The site in front of us is a mixed surface. One part is greasy and aromatic, with tryptophan, isoleucine and proline exposed. Around it sit lysines and arginines, and beside those a pair of aspartates. A binder has to bury flat, oily side chains against the first part and still offer polar or charged partners to the rest. The target is a NADAR family protein from Erythrobacter sp., and our binder is a 65-residue helical miniprotein.

Target sequence: MIQFPASPEITEVDLPKAHNFATFHPFIKGVFSQWHPTPFEVEERQYSCAEQYMMLAKAALFEDFEMARKIAASDDPAVQKRLGASVSNFDGEVWHRWRVHIVYTANRAKFAQNRGAMRQLKNTTPAMLVEANPRDWNWGNGLHIDDPANQKPKEWKGTNLLGRVLTLIREQGAIQT

Starting binder sequence: MLTLEEIVDLFFDFVEDLSYEEMVNPGEEVRKKFEAYFAPYADDPKAIEFFESMYEYLFGDDDDR

Predicted starting complex, target first:
Amino acid sequence: MIQFPASPEITEVDLPKAHNFATFHPFIKGVFSQWHPTPFEVEERQYSCAEQYMMLAKAALFEDFEMARKIAASDDPAVQKRLGASVSNFDGEVWHRWRVHIVYTANRAKFAQNRGAMRQLKNTTPAMLVEANPRDWNWGNGLHIDDPANQKPKEWKGTNLLGRVLTLIREQGAIQT
Amino acid sequence: MLTLEEIVDLFFDFVEDLSYEEMVNPGEEVRKKFEAYFAPYADDPKAIEFFESMYEYLFGDDDDR
């Protein structure tokens, strides 16, 4: 059972902004992807990838415990995402308020518990990470991985929430050592 | 037999080979490319099920925009 604080600890306004960075590290695959199999633990529960946590947290947020059980039983990120899209009583304003906190919580645990992944994340310094996905304008920047505009934030089509979350986690890890 | 990590990596290698237009307007041509790209893995039915699941969700109707 995922426990939610009274309010989100991190929201979009807390995330790094592209105008503060000179270089950008685009990705679509590998350890930075929500779908990459990277086991981690949050509050004594195991997750197969960040997508599983995100979709299970969505189900818990809207008290769809049947869907939460189904998501927890699958190691296929596409199934997890499809089940999350079917969560009952979905409220987009509530989801938008919590989604950054949820994704941050998952990825903080994922990178803290997987040394190889953390090393790869630290090696992107000083760039902002960018999810280069033409189909995702919220978590990604809406561009193809080979587009030179990935280096030009004014030309991005999306807000790159995932890349900004990963960048925040990298910077926090550097302070905490 | 492929591991889940190899399956996910291979699927995104296929995605990386698609153009911008193929990504935003997937049609029968993208479906044919998918089938040809993963035909060599036909002897691993579990891997094929994962590739199909990932294709359908990633290129199907967009509900999470």
């Amino acid at each position: 059972m995922i426990q939610f604080p009274a309010s989100p600890e991190i929201t979009e306004v807390d995330l790094p902004k592209a105008h503060n960075f000179a270089t950008f590290h685009p990705f679509i695959k590998g350890v930075f992807s929500q779908w990459h199999p990277t086991p981690f633990e949050v509050e004594e529960r195991q997750y197969s990838c960040a997508e599983q946590y995100m979709m299970l947290a969505k189900a818990a947020l809207f008290e769809d415990f049947e869907m939460a059980r189904k998501i927890a039983a699958s190691d296929d990120p596409a199934v997890q995402k499809r089940l999350g899209a079917s969560v009952s009583n979905f409220d987009g304003e509530v989801w938008h308020r919590w989604r950054v906190h949820i994704v941050y919580t998952a990825n903080r645990a994922k990178f803290a518990q997987n040394r190889g992944a953390m090393r790869q994340l630290k090696n992107t310094t000083p760039a902002m990470l960018v999810e280069a996905n033409p189909r995702d304008w919220n978590w990604g920047n809406g561009l193809h991985i080979d587009d030179p505009a990935n280096q030009k934030p004014k030309e991005w089509k999306g807000t790159n929430l995932l890349g900004r979350v990963l960048t925040l986690i990298r910077e926090q890890g550097a302070i905490q050592t | 037999m492929l591991t889940l990590e190899e399956i996910v990596d291979l699927f995104f290698d296929f995605v990386e080979d698609l153009s911008y237009e193929e990504m935003v307007n997937p049609g029968e041509e993208v479906r044919k490319k998918f089938e040809a790209y993963f035909a060599p893995y036909a002897d691993d039915p579990k891997a094929i099920e994962f590739f199909e699941s990932m294709y359908e969700y990633l290129f199907g109707d967009d509900d999470d925009r």

Every structure and every binding effect described here is computed by a prediction model; nothing has been measured at the bench.

In the starting model, the binder's helix 1 sets L4, V8 and F12 along the target's W35, P37, I28 and K29, while D13 and E16 form salt bridges with K29. Helix 2 brings Y20, M23 and V24 to P134 and its neighbors. Helix 4 runs F50, S53, M54, Y57, L58 and F59 past W35, D76, P77 and R135. In each round, mutations go into the parent sequence, meaning the best design so far.

## Round 1: M23W and D64F

We begin with M23W in helix 2 and D64F in the C-terminal tail. Together they are predicted to impair binding, so the parent sequence stays as it was. The puzzle is that the contacts look richer. M23 rests against the target's P134 and R135; W23 keeps both and adds I28 and N133. D64 makes only faint contact, while F64 reaches F90 and its backbone hydrogen-bonds to W95. V8 does lose P37, but that hardly settles the matter, and the contacts leave the drop unexplained.

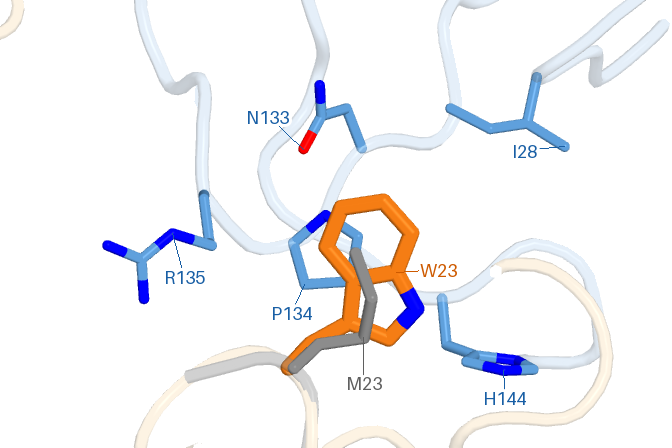
Close-up of M23W, with the old side chain in gray, the new one in orange and the target's I28, N133, P134, R135 and H144 in blue. Dashes in these pictures mark polar contacts in a single prediction; the text counts only contacts that most of the models share.

## Round 2: M23W, L58F and D64F

The same two mutations return, now joined by L58F in helix 4. This time computed binding goes up, and the triple mutant becomes the parent sequence. L58 touches the target only through a backbone hydrogen bond to R135. F58 keeps that bond and lays its ring against W35. Since L58F is the only difference from round 1, it can take credit for the turnaround, at least alongside the other two. A likely reason is that an aromatic ring suits a tryptophan neighbor. F64, meanwhile, no longer holds a lasting contact.

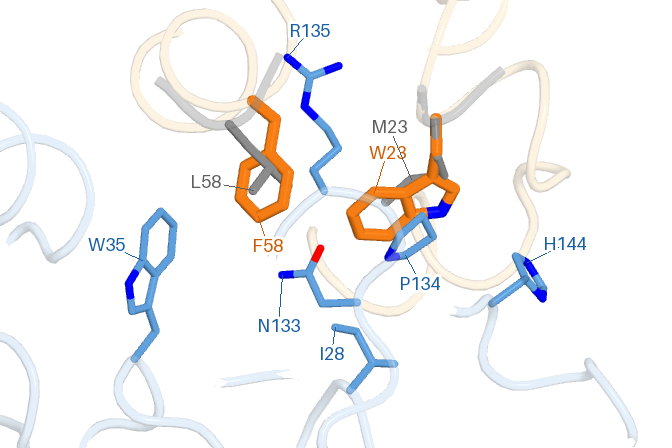
Close-up of M23W and L58F, with the target's I28, W35, N133, P134, R135 and H144.

## Round 3: F50H and M54F

Both mutations sit in helix 4. The double mutant is expected to be a stronger binder, and it is carried forward. F50 leans on two acidic target residues, D75 and D76, which offer little to a greasy ring. H50 stays against D76 and hydrogen-bonds to it. One turn along, M54 covers W35 and P77, whereas F54 covers those and also D76 and A78. The gain plausibly comes from a polar group facing an acid, a broader ring on the oily patch, or both; the pair was never split.

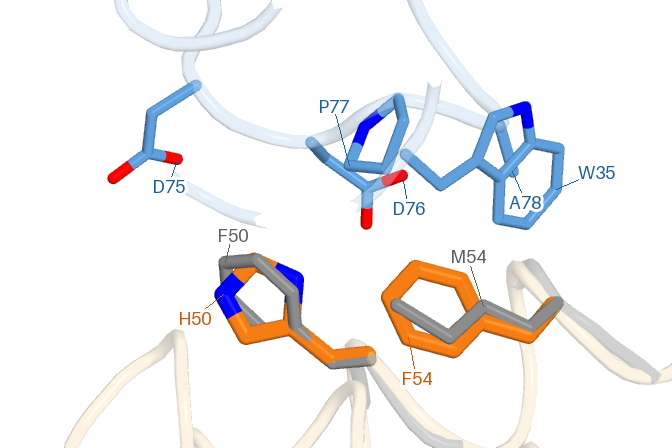
Close-up of M54F and F50H, with the target's W35, D75, D76, P77 and A78.

## Round 4: F12Y and F64L

F12Y adds a single hydroxyl in the middle of helix 1, and F64L trims the tail. Computed binding goes down sharply, and the parent sequence is kept. On paper Y12 does everything F12 did, lying against I28, K29 and W35. L64 has no lasting contact, but F64 had very little to lose. S53 gives up its hydrogen bond to D76. Perhaps the extra polar group is unwelcome in an oily spot, though the contacts alone don't account for so large a fall.

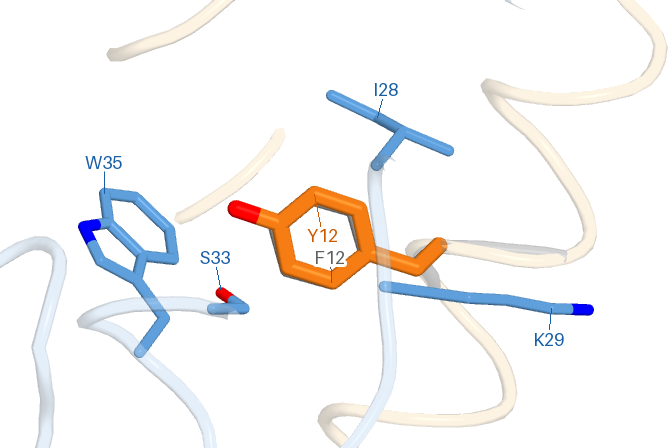
Close-up of F12Y, with the target's I28, K29, S33 and W35.

## Round 5: V8L and F12R

Helix 1 again: V8L enlarges a greasy side chain, and F12R swaps an aromatic ring for a positive charge. The pair is expected to be a far weaker binder, and the parent sequence survives. The parent's V8 touches W35 and P37, and its F12 touches I28, K29 and W35. For the mutant, the model finds no placement it trusts, so there are no new contacts to read. One plausible problem is charge, since R12 would bring a second positive group toward K29.

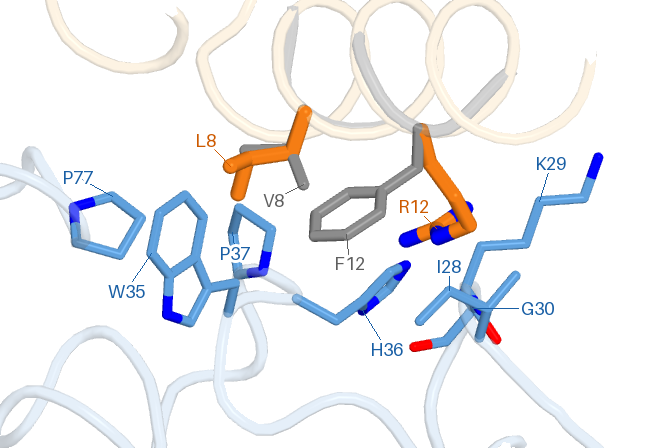
Close-up of F12R and V8L, laid onto the earlier design's pose, with the target's I28, K29, G30, W35, H36, P37 and P77.

## Round 6: D62S, F64Y and R65H

Three mutations land in the tail. Computed binding hardly moves, and the parent sequence is retained. D62 grazes R82, and S62 loses even that. Y64 brushes K81 just as F64 did. R65 has no lasting contact, while H65 makes a slight one with K58. With so little touching the target before or after, a flat result is what we might expect.

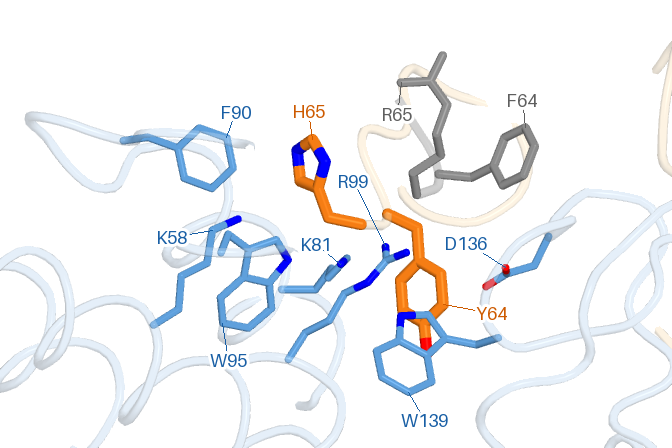
Close-up of F64Y and R65H, with the old binder laid onto the new pose and the target's K58, K81, F90, W95, R99, D136 and W139.

## Round 7: D13E, E16S and V24L

Two mutations are in helix 1, D13E and E16S, and one is in helix 2, V24L. The trio is predicted to impair binding, and the parent sequence stands. D13 holds a salt bridge with K29; E13 has the same charge on a longer chain, yet only grazes that lysine. E16 also bridges K29, rests against I28 and I145, and hydrogen-bonds through its backbone to H144. S16 keeps only light touches. L24 still covers P134, as V24 did. Weaker pairing with K29 may explain the drop, but the three arrived together.

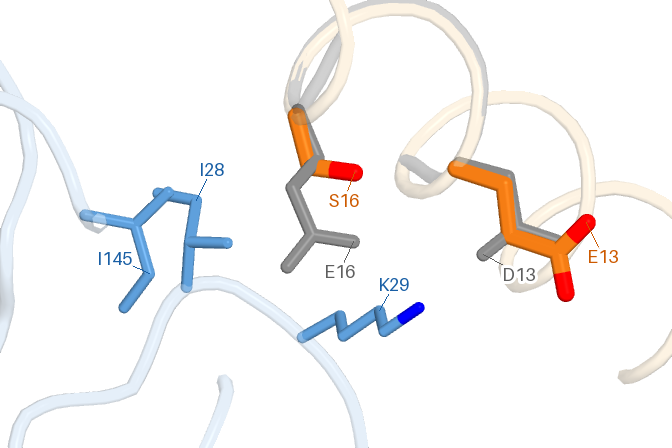
Close-up of E16S and D13E, with the target's I28, K29 and I145.

## Round 8: E5P and F54W

E5P puts a proline near the start of helix 1, and F54W widens the ring in helix 4. Computed binding goes down by a large margin, leaving the parent sequence in place. E5 had been resting on H36 and P37, and F54 on W35, D76, P77 and A78. The mutant has no reliable modelled placement. Proline fits poorly inside helices, and tryptophan may be too bulky for the space F54 fills; this round can't tell us which matters.

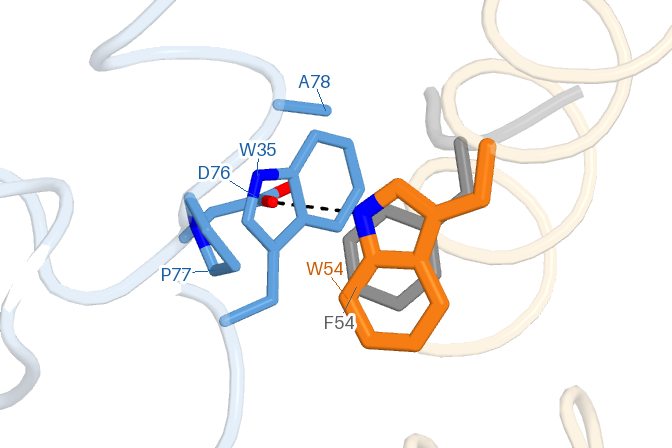
Close-up of F54W, with the target's W35, D76, P77 and A78.

## Round 9: L4I, D13E and F64M

L4I and D13E change helix 1, and F64M changes the tail. This combination is expected to be a much weaker binder, so nothing is carried forward. I4 keeps P37 but loses D75. E13 once more trades its salt bridge with K29 for a light touch. M64 gains a contact with A85, and E16 drops its backbone hydrogen bond to H144. Losing the charge pairing at K29 is a reasonable suspect, though not a proven one.

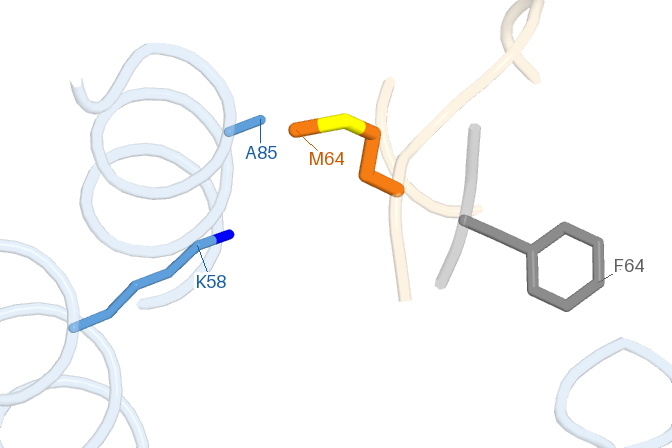
Close-up of F64M, with the old binder laid onto the new pose and the target's K58 and A85.

## Round 10: E56D and Y57W

Here are two neighbors in helix 4: E56D shortens an acid, and Y57W exchanges one aromatic for another. Computed binding is essentially level, and the parent sequence remains. D56 grazes R82 exactly as E56 did. W57 lies against W35 and K81, the same pair Y57 touched. Like has replaced like, which probably explains the lack of change.

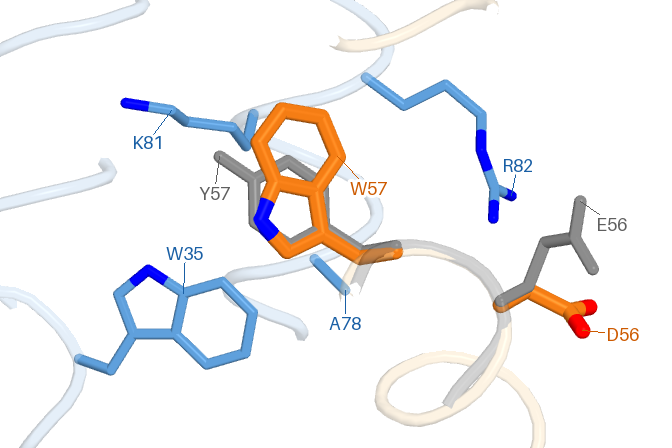
Close-up of Y57W and E56D, with the target's W35, A78, K81 and R82.

## Round 11: L18A and P26L

L18A falls in the loop between helices 1 and 2, and P26L in the loop after helix 2. The double mutant is predicted to impair binding severely, and the parent sequence holds. L18 reaches H144 only through its backbone, and P26 makes slight contact with R135. Neither mutant residue has a trustworthy placement. Since the original side chains did so little at the interface, the damage may lie in the binder's own fold, but the contacts can't confirm that.

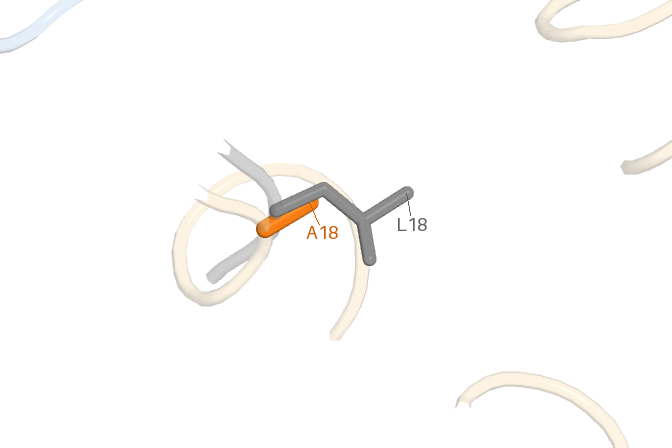
Close-up of L18A, where no target residue is close enough to be drawn.

## Round 12: E16K and F64L

E16K reverses a charge in helix 1, and F64L returns in the tail. Surprisingly, computed binding stays about where it was, so the parent sequence doesn't change. K16 gives up the salt bridge with K29, yet it remains against I28 and I145 and keeps its backbone hydrogen bond to H144. L64 touches K81 and A85 lightly. Perhaps the long lysine chain makes up in greasy contact for what it loses in charge.

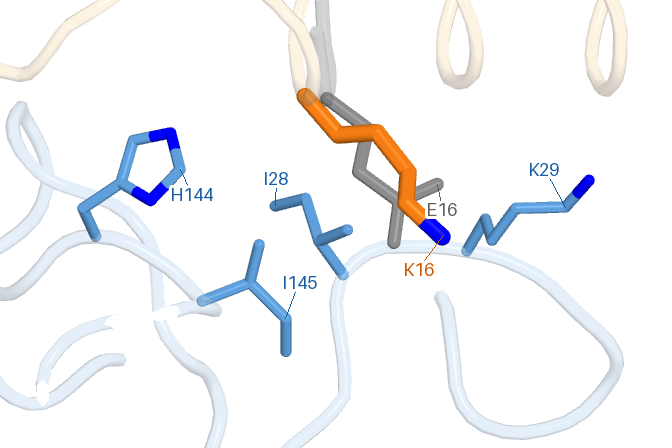
Close-up of E16K, with the target's I28, K29, H144 and I145.

## Round 13: V24W and S53T

V24W puts a very large side chain into helix 2, and S53T adds a methyl group in helix 4. The pair is expected to be a far weaker binder, and the parent sequence is untouched. V24 had rested on P134, while S53 had hydrogen-bonded to D76. Neither replacement has a dependable modelled position. Size is the simplest suspicion, above all at 24, where leucine in round 7 still reached P134.

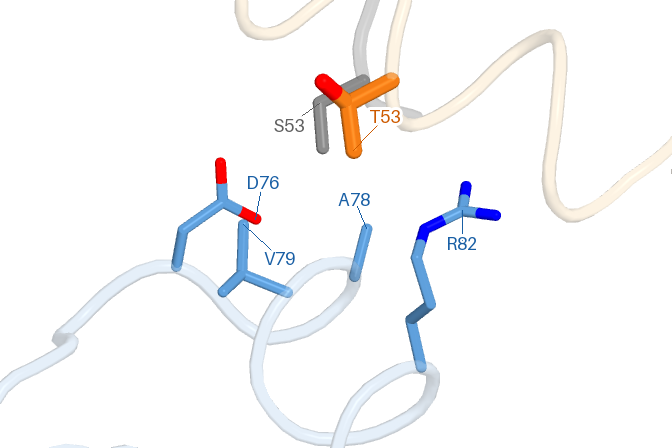
Close-up of S53T, with the target's D76, A78, V79 and R82.

## Round 14: E35D and Y57S

E35D is in helix 3, away from the target, and Y57S cuts an aromatic down to a small polar residue in helix 4. Computed binding goes up, and the double mutant becomes the new parent sequence. Neither E35 nor D35 has a lasting target contact. Y57 had covered W35 and K81. S57 leaves both of those side-chain contacts, sits against A78, hydrogen-bonds to that residue's backbone, and uses its own backbone to bond K81. Nearby, F59 now reaches R135. A smaller residue may let helix 4 settle closer, though E35D came along too.

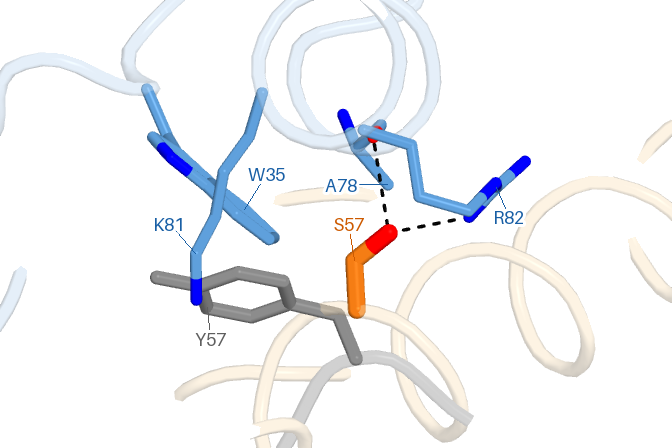
Close-up of Y57S, with the target's W35, A78, K81 and R82.

## Round 15: Y20S and S57Y

Y20S strips a ring from helix 2, and S57Y restores the tyrosine in helix 4. Together they are predicted to impair binding, so the parent sequence is kept. Y20 lies against P134 and H144 and hydrogen-bonds to K157; S20 manages only light contact with the first two. Y57 goes back to W35 and K81, giving up the hydrogen bonds S57 had made. Serine is probably too small to replace tyrosine at 20, but the two effects can't be separated.

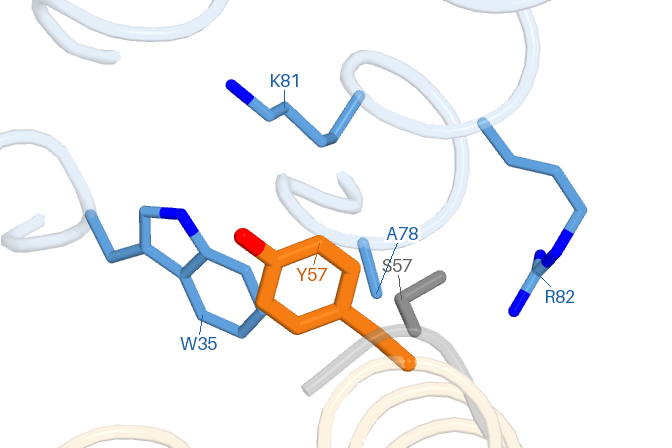
Close-up of S57Y, with the target's W35, A78, K81 and R82.

## Round 16: F12Y, E16D and S57G

F12Y reappears in helix 1 beside E16D, with S57G in helix 4. Computed binding goes down, and the parent sequence stays. Y12 gains a hydrogen bond to S33 but loses W35. D16 keeps the salt bridge with K29 yet loses its other contacts, including I145. G57 retains the backbone bond to K81 but has no side chain to reach A78. The likely theme is lost packing, shared among three mutations.

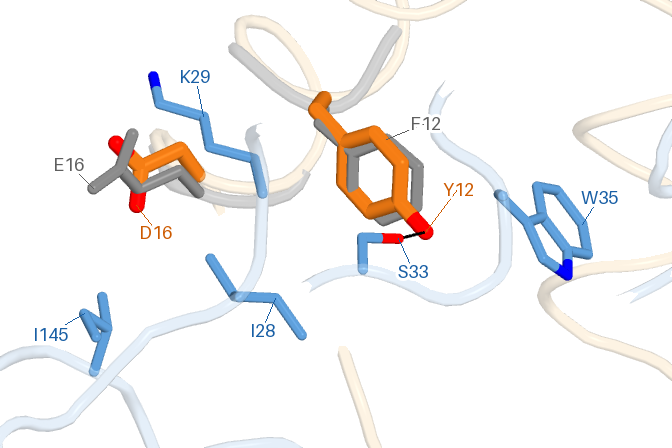
Close-up of F12Y and E16D, with the target's I28, K29, S33, W35 and I145.

## Round 17: E5S and F64M

E5S shortens a residue in helix 1, and F64M revisits the tail. Computed binding is practically unchanged, and the parent sequence remains. S5 keeps P37 but lets go of H36. M64 holds the same backbone hydrogen bonds to K58 and W95 as F64, stays against F90 and adds A85. One greasy side chain seems to stand in for another here.

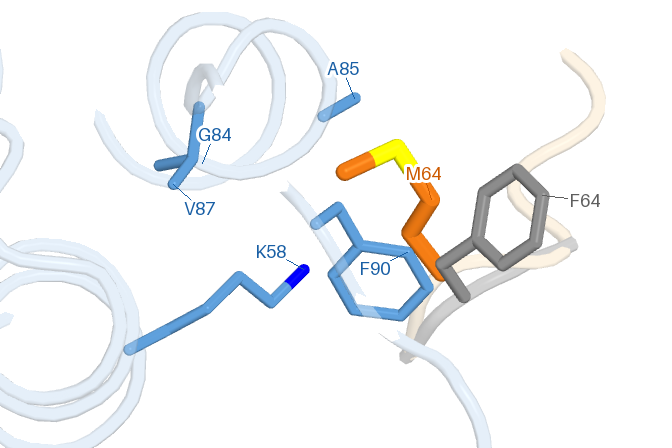
Close-up of F64M, with the target's K58, G84, A85, V87 and F90.

## Where we end up

The best design is the parent from round 14, carrying M23W, E35D, F50H, M54F, Y57S, L58F and D64F. It is predicted to bind far more strongly than the starting design.

Final binder sequence: MLTLEEIVDLFFDFVEDLSYEEWVNPGEEVRKKFDAYFAPYADDPKAIEHFESFYESFFGDDDFR

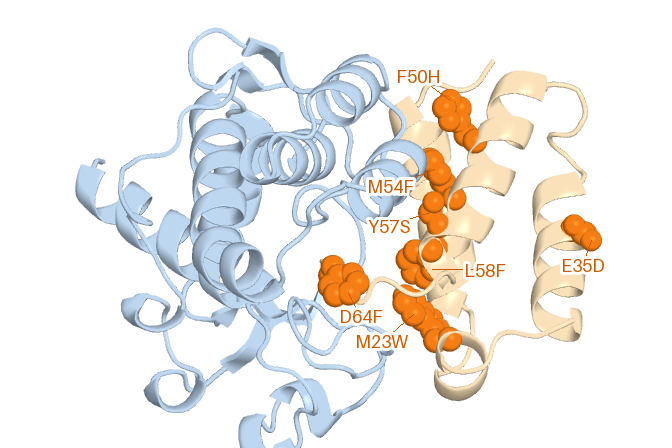
The whole final complex, with the target in pale blue, the binder in pale orange and the side chains that differ from the start as orange spheres.

## What this target wants

The predictions favor aromatic rings around W35. F58 has the clearest support, because adding it to an otherwise identical design turned a loss into a gain. F54 improved the design in company with H50, whose polar ring suits D76. F12 looks best left alone: every group containing tyrosine or arginine there fell. W23 offers a broad face to I28 and P134, though its own share was never isolated.

Near K29, the predictions favor aspartate at 13; both groups with glutamate there lost ground. Position 16 is looser: lysine was tolerated, while serine and aspartate appeared only in losing groups. At 57, small and polar serine is favored, with the caution that it arrived alongside E35D. Tyrosine at 20 also seems worth keeping.

The tail asks for less, since leucine, tyrosine and methionine at 64 each appeared in a round that stayed level. What the predictions advise against is tryptophan at 24 or 54, proline at 5, and disturbing L18 and P26 together. Each of those warnings comes from paired mutations, so they are cautions rather than rules.